# Side-chain swaps in a minibinder for a sterol carrier protein

The target was a sterol carrier protein from Thermoprotei.

Target sequence: MASLELMKKTAEIVNSDPKLKSQMKGPLYIQFQIEGEPPFYMEIAPDGTVKIVEGKHGSPAVTLIAKDEVMVGIIKGELDPVRAYLKGELKINGDIFIAQRIGSILSQIKGRL

Starting minibinder: SAEEVIREIRELARRIRNPRAANRVRREFIVLVRHLAEDAGDLPFRVRVYLRGDYAYIVFENANGTEVVSRRPIV

The predicted pose of the binder on its target:
């Protein structure tokens, strides 16, 4: 719930900021799985436009799995996803370098959510 | 130390024949190592890098001894 709403706001910020859009580098699908909540994924188009889609993607480049409080912290740019992964607070299935890149973008919008 | 791992990454990248792949591995692995060292001033985990088949690997070991493997294609 909270993670989904924050990610929707994140998408709005990215879509309105050409500097952030240029860093998204689609096509790319990033799956979010929050324990006890419905899943959603981030769909990044080749032009960097971001959509948040409820449900599971069939072939995401990376899947991030965590409790809501951890995922909220990552989305707010307060927690680094690679460090959270190494601490065991976040599971990453797929390309960890994509998770690092998304974390860097989320850090750039810290405080605007 | 992070400096020692960065030196190893540079040496490993010199062994990659494809120049675009070599640059990508060097840049991405170094950025990751520096990022992990940033808050602690050095790496809190043991980091190793190596080439195997068509991939460059970076492996992290946490306090529990769990190895984390990530990789990039070199072809």
């Amino acid at each position: 719930m909270a993670s989904l709403e924050l990610m929707k706001k994140t998408a709005e910020i990215v879509n309105s900021d050409p500097k952030l859009k240029s860093q998204m580098k689609g096509p790319l699908y990033i799956q979010f799985q929050i324990e006890g909540e419905p899943p959603f994924y981030m769909e990044i188009a080749p032009d960097g436009t971001v959509k948040i889609v409820e449900g599971k993607h069939g072939s995401p480049a990376v899947t991030l799995i965590a409790k809501d409080e951890v995922m909220v912290g990552i989305i707010k740019g307060e927690l680094d996803p690679v460090r959270a992964y190494l601490k065991g607070e976040l599971k990453i299935n797929g390309d960890i370098f994509i998770a690092q890149r998304i974390g860097s973008i989320l850090s750039q919008i810290k405080g605007r959510l | 130390s992070a400096e020692e791992v960065i030196r190893e990454i540079r040496e490993l990248a010199r062994r990659i024949r494809n120049p675009r792949a070599a640059n990508r591995v060097r840049r991405e692995f170094i950025v990751l190592v520096r990022h992990l060292a940033e808050d602690a001033g050095d790496l809190p985990f043991r980091v190793r890098v190596y080439l195997r088949g068509d991939y460059a690997y970076i492996v992290f070991e946490n306090a529990n001894g769990t190895e984390v493997v990530s990789r990039r294609p070199i072809v």

All structures and binding effects described here were predicted by computation, and none was measured.

1. The first variant carried S70M, in the binder's third strand. The starting design, which served as the reference, had no reliable placement on the target, so the serine had no contacts to assign. Per the model, the swap probably impaired recognition of the target, and it was dropped. The methionine version could not be placed reliably either, leaving no structural explanation.

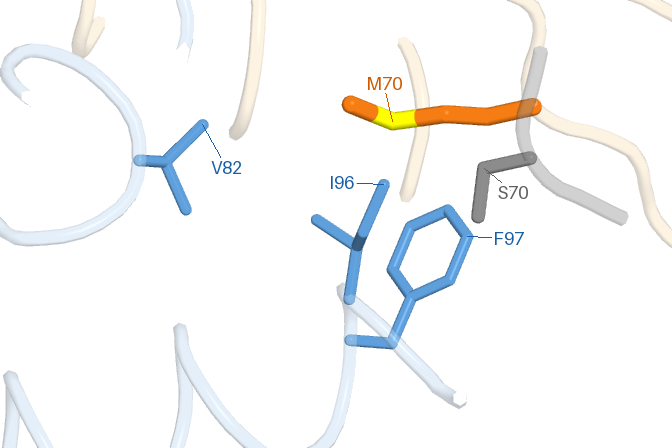
S70M with target V82, I96 and F97; in the close-ups, the old side chain is gray, the new one orange and target residues blue. Only one of the repeated predictions is pictured each time, with dashes for its possible hydrogen bonds; the description keeps to bonds found in a majority of the models.

2. D39Q replaced an aspartate in the binder's second helix, whose contacts were likewise unknown, with a longer, neutral glutamine. Checked in silico, it looked like a major upgrade, and this variant became the reference. The binder now took a definite position, with Q39 resting against target D80, V82 and R83 and making a backbone hydrogen bond with R83. Removing a negative charge beside target D80 plausibly relieved repulsion, and the extra reach may have improved packing.

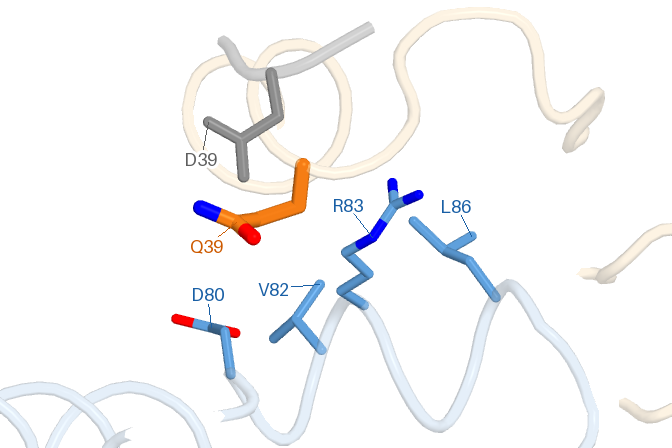
D39Q with target D80, V82, R83 and L86, the old binder laid onto the new pose.

3. F45W enlarged an aromatic residue in a binder loop that touched target L86. The predicted interface was likely far worse than the reference's, so F45 stayed. Tryptophan still reached target L86, and binder L36 joined it there. However, binder Q39 lost target V82, and binder N62 lost a backbone hydrogen bond with target Y85. The bigger ring may have nudged these neighbors out of position.

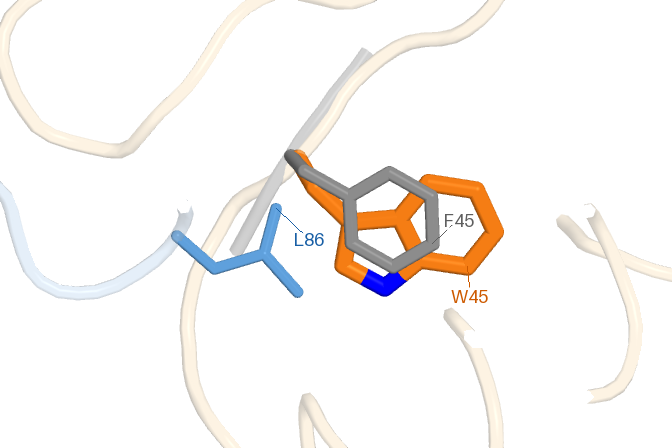
F45W beside target L86.

4. E28F put an aromatic ring on the binder's second helix, where glutamate had lain against target F97. Per the model, recognition probably stayed about the same, and the swap was not kept. The new ring also met F97. The binder's third strand gained contacts with target Y85, D95 and I96, but binder F29 and I58 lost target F97, and binder F60 lost its packing against target Y85. These gains and losses may have canceled out.

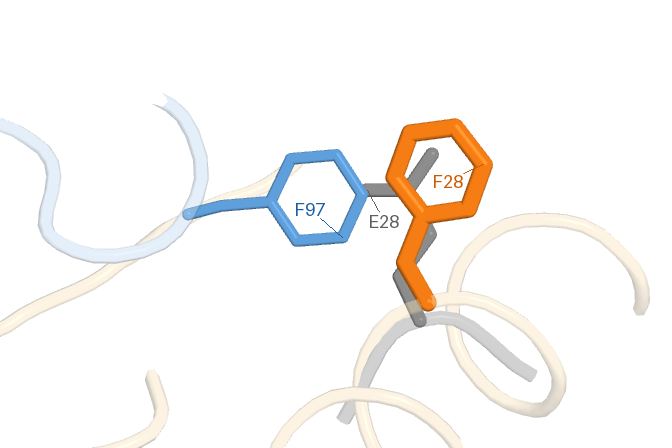
E28F beside target F97.

5. S70T added a methyl group to a binder serine that, in the reference, hydrogen-bonded to the backbone of target G94 and I96 and touched F97. In silico, it looked like a wash, and serine remained. Threonine preserved those interactions and added packing against target D95, while binder L32 lost touch with target Q100. Both side chains carry a hydroxyl, which probably let them do the same job.

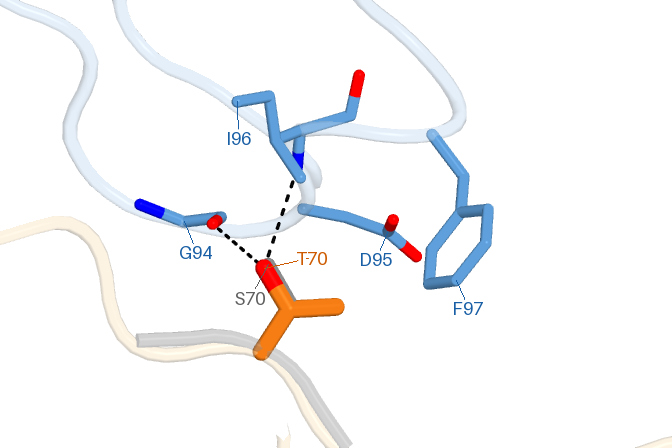
S70T with target G94, D95, I96 and F97.

6. L43Y placed tyrosine in a binder loop, where leucine had leaned on target L86 and K87. The computed interface was likely on a par with the reference's, so the reference stood. Tyrosine touched the same pair, and binder L36 picked up target L86. The position seemed to have room for a ring without gaining much from it.

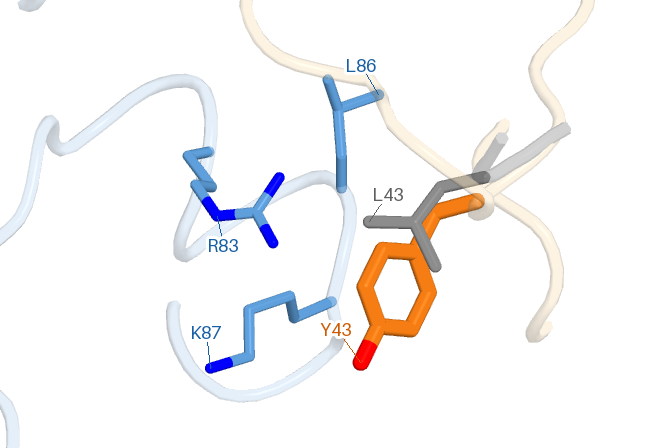
L43Y with target R83, L86 and K87.

7. L32W introduced a much larger side chain on the binder's second helix, where leucine had contacted target I96, F97 and Q100. Per the model, it probably impaired recognition severely, and it was discarded. Tryptophan kept those partners and even hydrogen-bonded to Q100. Elsewhere, binder F60 stopped packing against target Y85, and binder S70 lost its bond to the backbone of target G94. The added bulk may have disturbed the seating of the strands, outweighing the new bond.

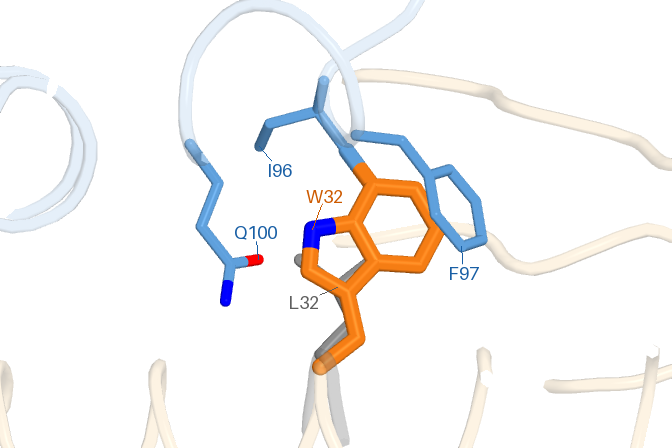
L32W with target I96, F97 and Q100.

8. F60V shrank a residue in the binder's second strand that had touched target Y85 and I96 and made a backbone hydrogen bond with Y85. Checked in silico, it looked like an upgrade, and it joined D39Q in the new reference. Valine kept both interactions with Y85 but gave up I96. Binder L36 gained target L86, while binder L32 lost target Q100. Valine suits strands, and its smaller size may have let the surfaces settle together, though the contacts alone did not explain the gain.

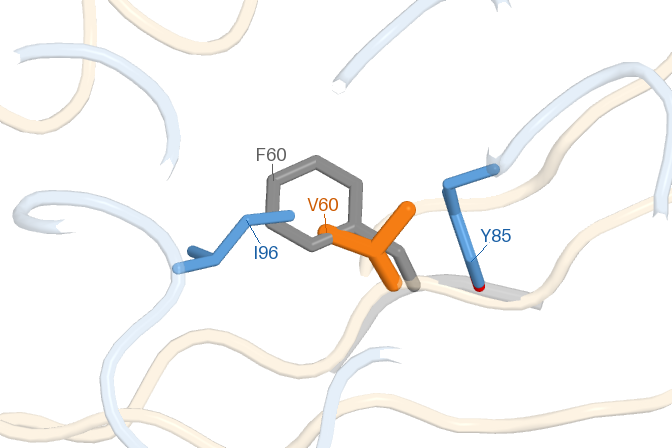
F60V with target Y85 and I96.

9. R72N removed a positive charge from the binder's third strand, where arginine had formed a salt bridge with target D95 and lain against F97. The predicted interface was likely about equal to the reference's, and arginine was retained. Asparagine had no salt bridge and only grazed F97. The charge pair apparently contributed little overall, as often happens when water competes for both partners.

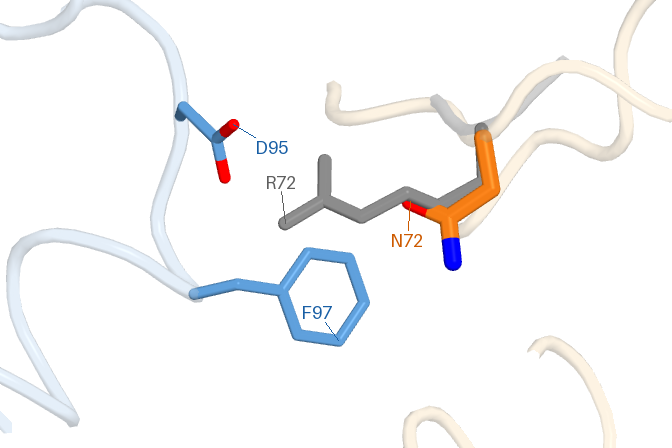
R72N with target D95 and F97.

10. L43Q exchanged the binder's loop leucine, which touched target L86 and K87, for polar glutamine. Per the model, this probably left recognition intact, and the reference was unchanged. Glutamine made only glancing contact with either residue. Together with the tyrosine variant, this suggested that close packing at binder position 43 was dispensable.

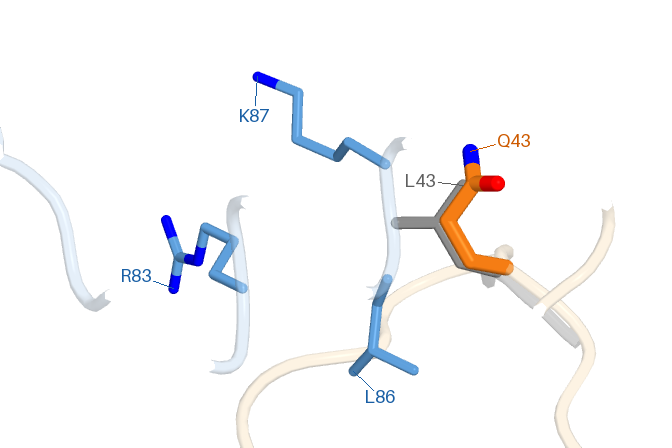
L43Q with target R83, L86 and K87.

11. L32I changed the branching of a binder side chain that, in this reference, sat against target I96 and F97. In silico, it looked like a downgrade and was set aside. Isoleucine reached the same residues, but binder F29 and I58 lost target F97, and binder V60 lost its backbone hydrogen bond with target Y85. New contacts from binder V31, H35 and E67 apparently did not compensate. Isoleucine branches next to the backbone, which is less comfortable in a helix. As with tryptophan, shape seemed to matter here beyond simple hydrophobicity.

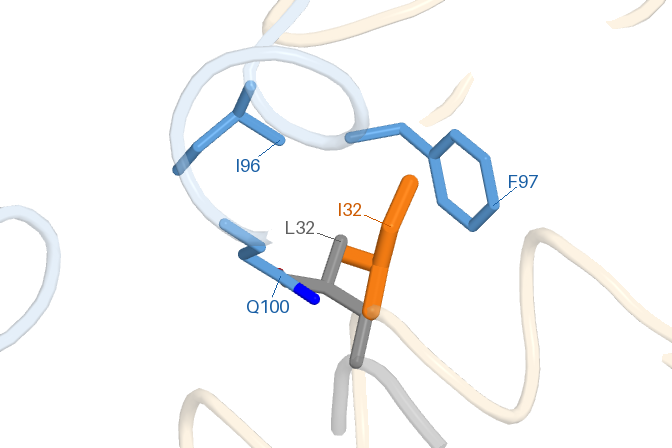
L32I with target I96, F97 and Q100.

12. H35K replaced a histidine on the binder's second helix that had hydrogen-bonded to target D80 and Q100 and nestled against V82 and Q100. The modeled interface was likely much poorer than the reference's, so histidine stayed. Lysine retained only the packing against Q100. Binder L36 lost target V82, and binder F29 and I58 lost target F97, although binder E67 and V69 gained target Y85. A flexible, positive chain apparently could not replace the ring's hydrogen-bonding geometry, even with an aspartate nearby.

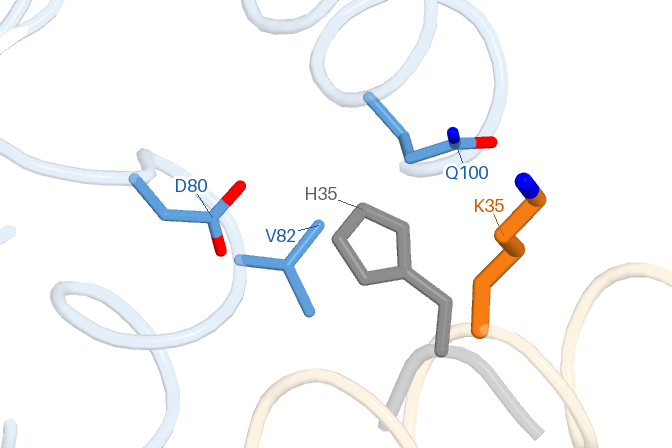
H35K with target D80, V82 and Q100.

13. Q39K put a positive charge where the binder's glutamine had contacted target D80, V82 and R83. Per the model, it probably impaired recognition, and glutamine was kept. Lysine still touched D80 and held the backbone hydrogen bond with R83, but no longer packed against V82 or R83. Binder A40 gained a backbone bond with target R83, and binder V60 reached target I96. With acidic D80 and basic R83 both close on the target, either charge may meet repulsion, which would explain why glutamine outranked both aspartate and lysine.

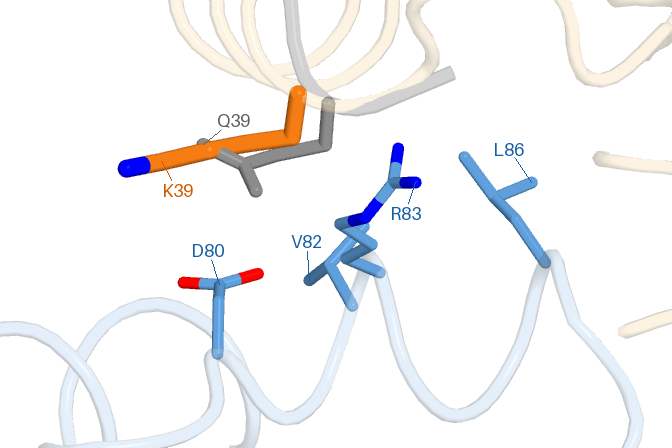
Q39K with target D80, V82, R83 and L86.

14. L43M substituted flexible, unbranched methionine for the binder leucine beside target L86 and K87. Checked in silico, it looked like a wash and was not carried forward. Methionine touched the same residues, with no contact changes elsewhere. Aromatic, polar and aliphatic replacements had all fared alike, suggesting that the target asked little of this loop position.

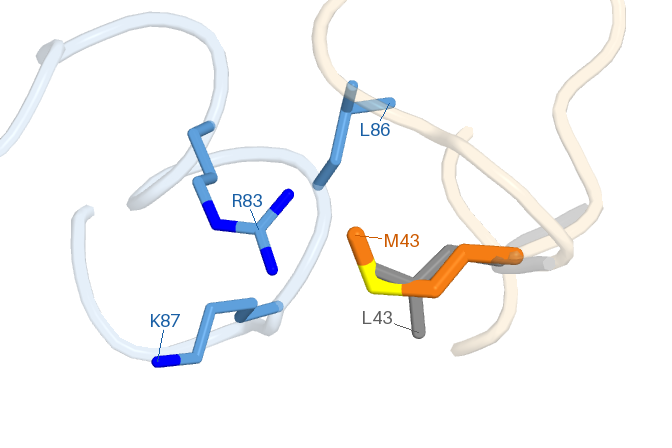
L43M with target R83, L86 and K87.

15. F29Q traded a ring for a polar amide on the binder's second helix, where phenylalanine had pressed against target F97. The predicted interface was likely far weaker than the reference's, and the swap was dropped. Glutamine found no lasting partner on the target. Binder I58 also lost target F97, and binder V60 and N62 lost backbone hydrogen bonds with target Y85, which met binder E67 and V69 instead. The ring probably supported a hydrophobic cluster that also helped align the second strand.

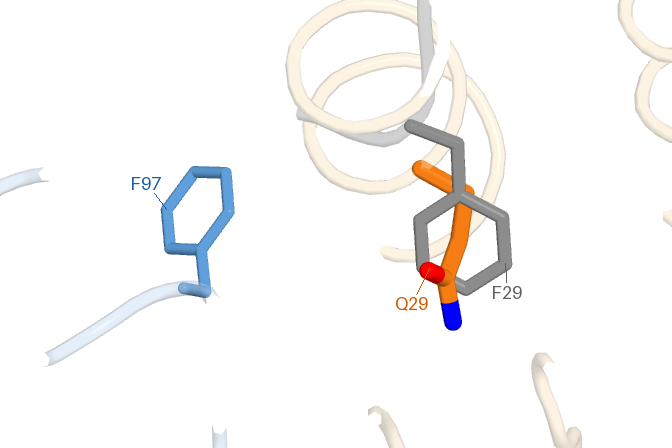
F29Q beside target F97.

16. L36R brought a long, charged side chain to the binder's second helix, where leucine had touched target V82 and L86. Per the model, it probably did heavy damage to recognition, so leucine remained. Arginine made no persistent target contact, and the binder shifted position. Binder F45 lost target L86, and binder N62 lost a backbone hydrogen bond with target Y85. Burying a bulky charge against this nonpolar patch was presumably too costly.

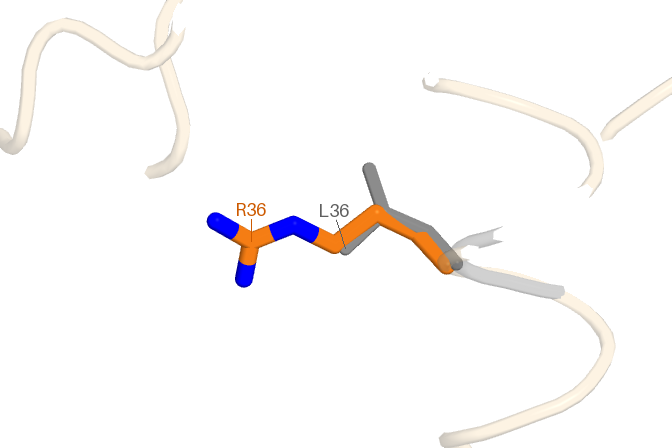
L36R, with the old binder laid onto the new pose and no target residue near enough to draw.

17. R72D reversed the charge of the binder arginine that paired with target D95 and rested on F97. In silico, it looked like a major downgrade and was rejected. The binder could no longer be placed on the target with confidence. Since neutral asparagine, which is similar in size, had been tolerated, the missing salt bridge was an unlikely cause. Repulsion between the new aspartate and target D95 fit both results better.

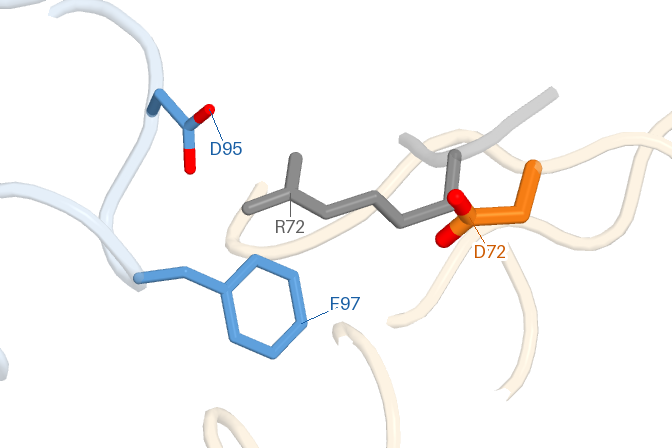
R72D with target D95 and F97, the variant laid onto the earlier design's pose.

18. I30V trimmed a residue on the binder's second helix that had no consistent contact with the target. The computed interface likely matched the reference's, and isoleucine was left in place. Valine did not engage the target either, so this modest change probably fell outside the binding surface.

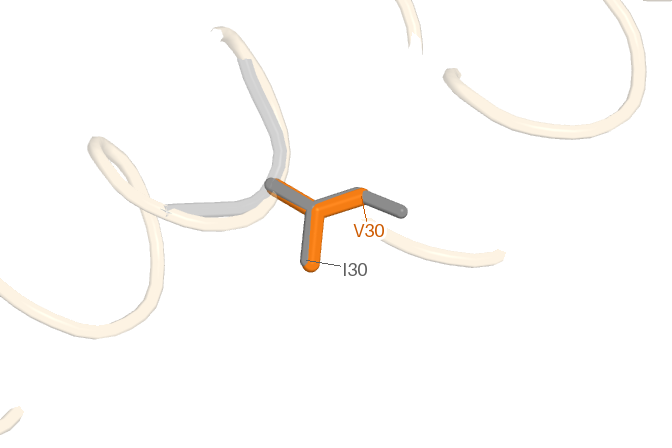
I30V, with no target residue near enough to draw.

The best design overall carried D39Q and F60V. It had a confidently modeled interface and was predicted to bind far better than the starting design.

Final sequence: SAEEVIREIRELARRIRNPRAANRVRREFIVLVRHLAEQAGDLPFRVRVYLRGDYAYIVVENANGTEVVSRRPIV

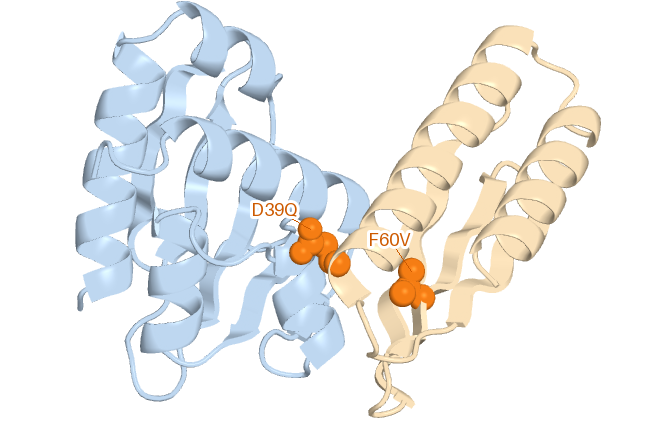
The whole final complex, with the target pale blue, the binder pale orange and the side chains that differ from the start as orange spheres.

For this target, the predictions favored well-fitted hydrophobic side chains on two patches. Binder F29 and L32 covered the patch formed by target I96 and F97, while binder L36 and F45 covered the one formed by target V82 and L86. Beside target D80, they favored a hydrogen-bonding histidine at binder position 35 and a neutral glutamine at 39. In the binder's strands, compact valine was preferred to phenylalanine at 60. Binder V60, N62 and T66 made backbone hydrogen bonds with target Y85, and either serine or threonine at binder position 70 bonded to the backbone of target G94 and I96.

Binder positions 28, 30 and 43 tolerated the swaps tried, and 72 could be positive or neutral. On the binder, the predictions argued against negative charge at 39 or 72, lysine at 35 or 39, tryptophan at 32 or 45, isoleucine at 32, and polar or charged replacements for the hydrophobic side chains at 29 and 36.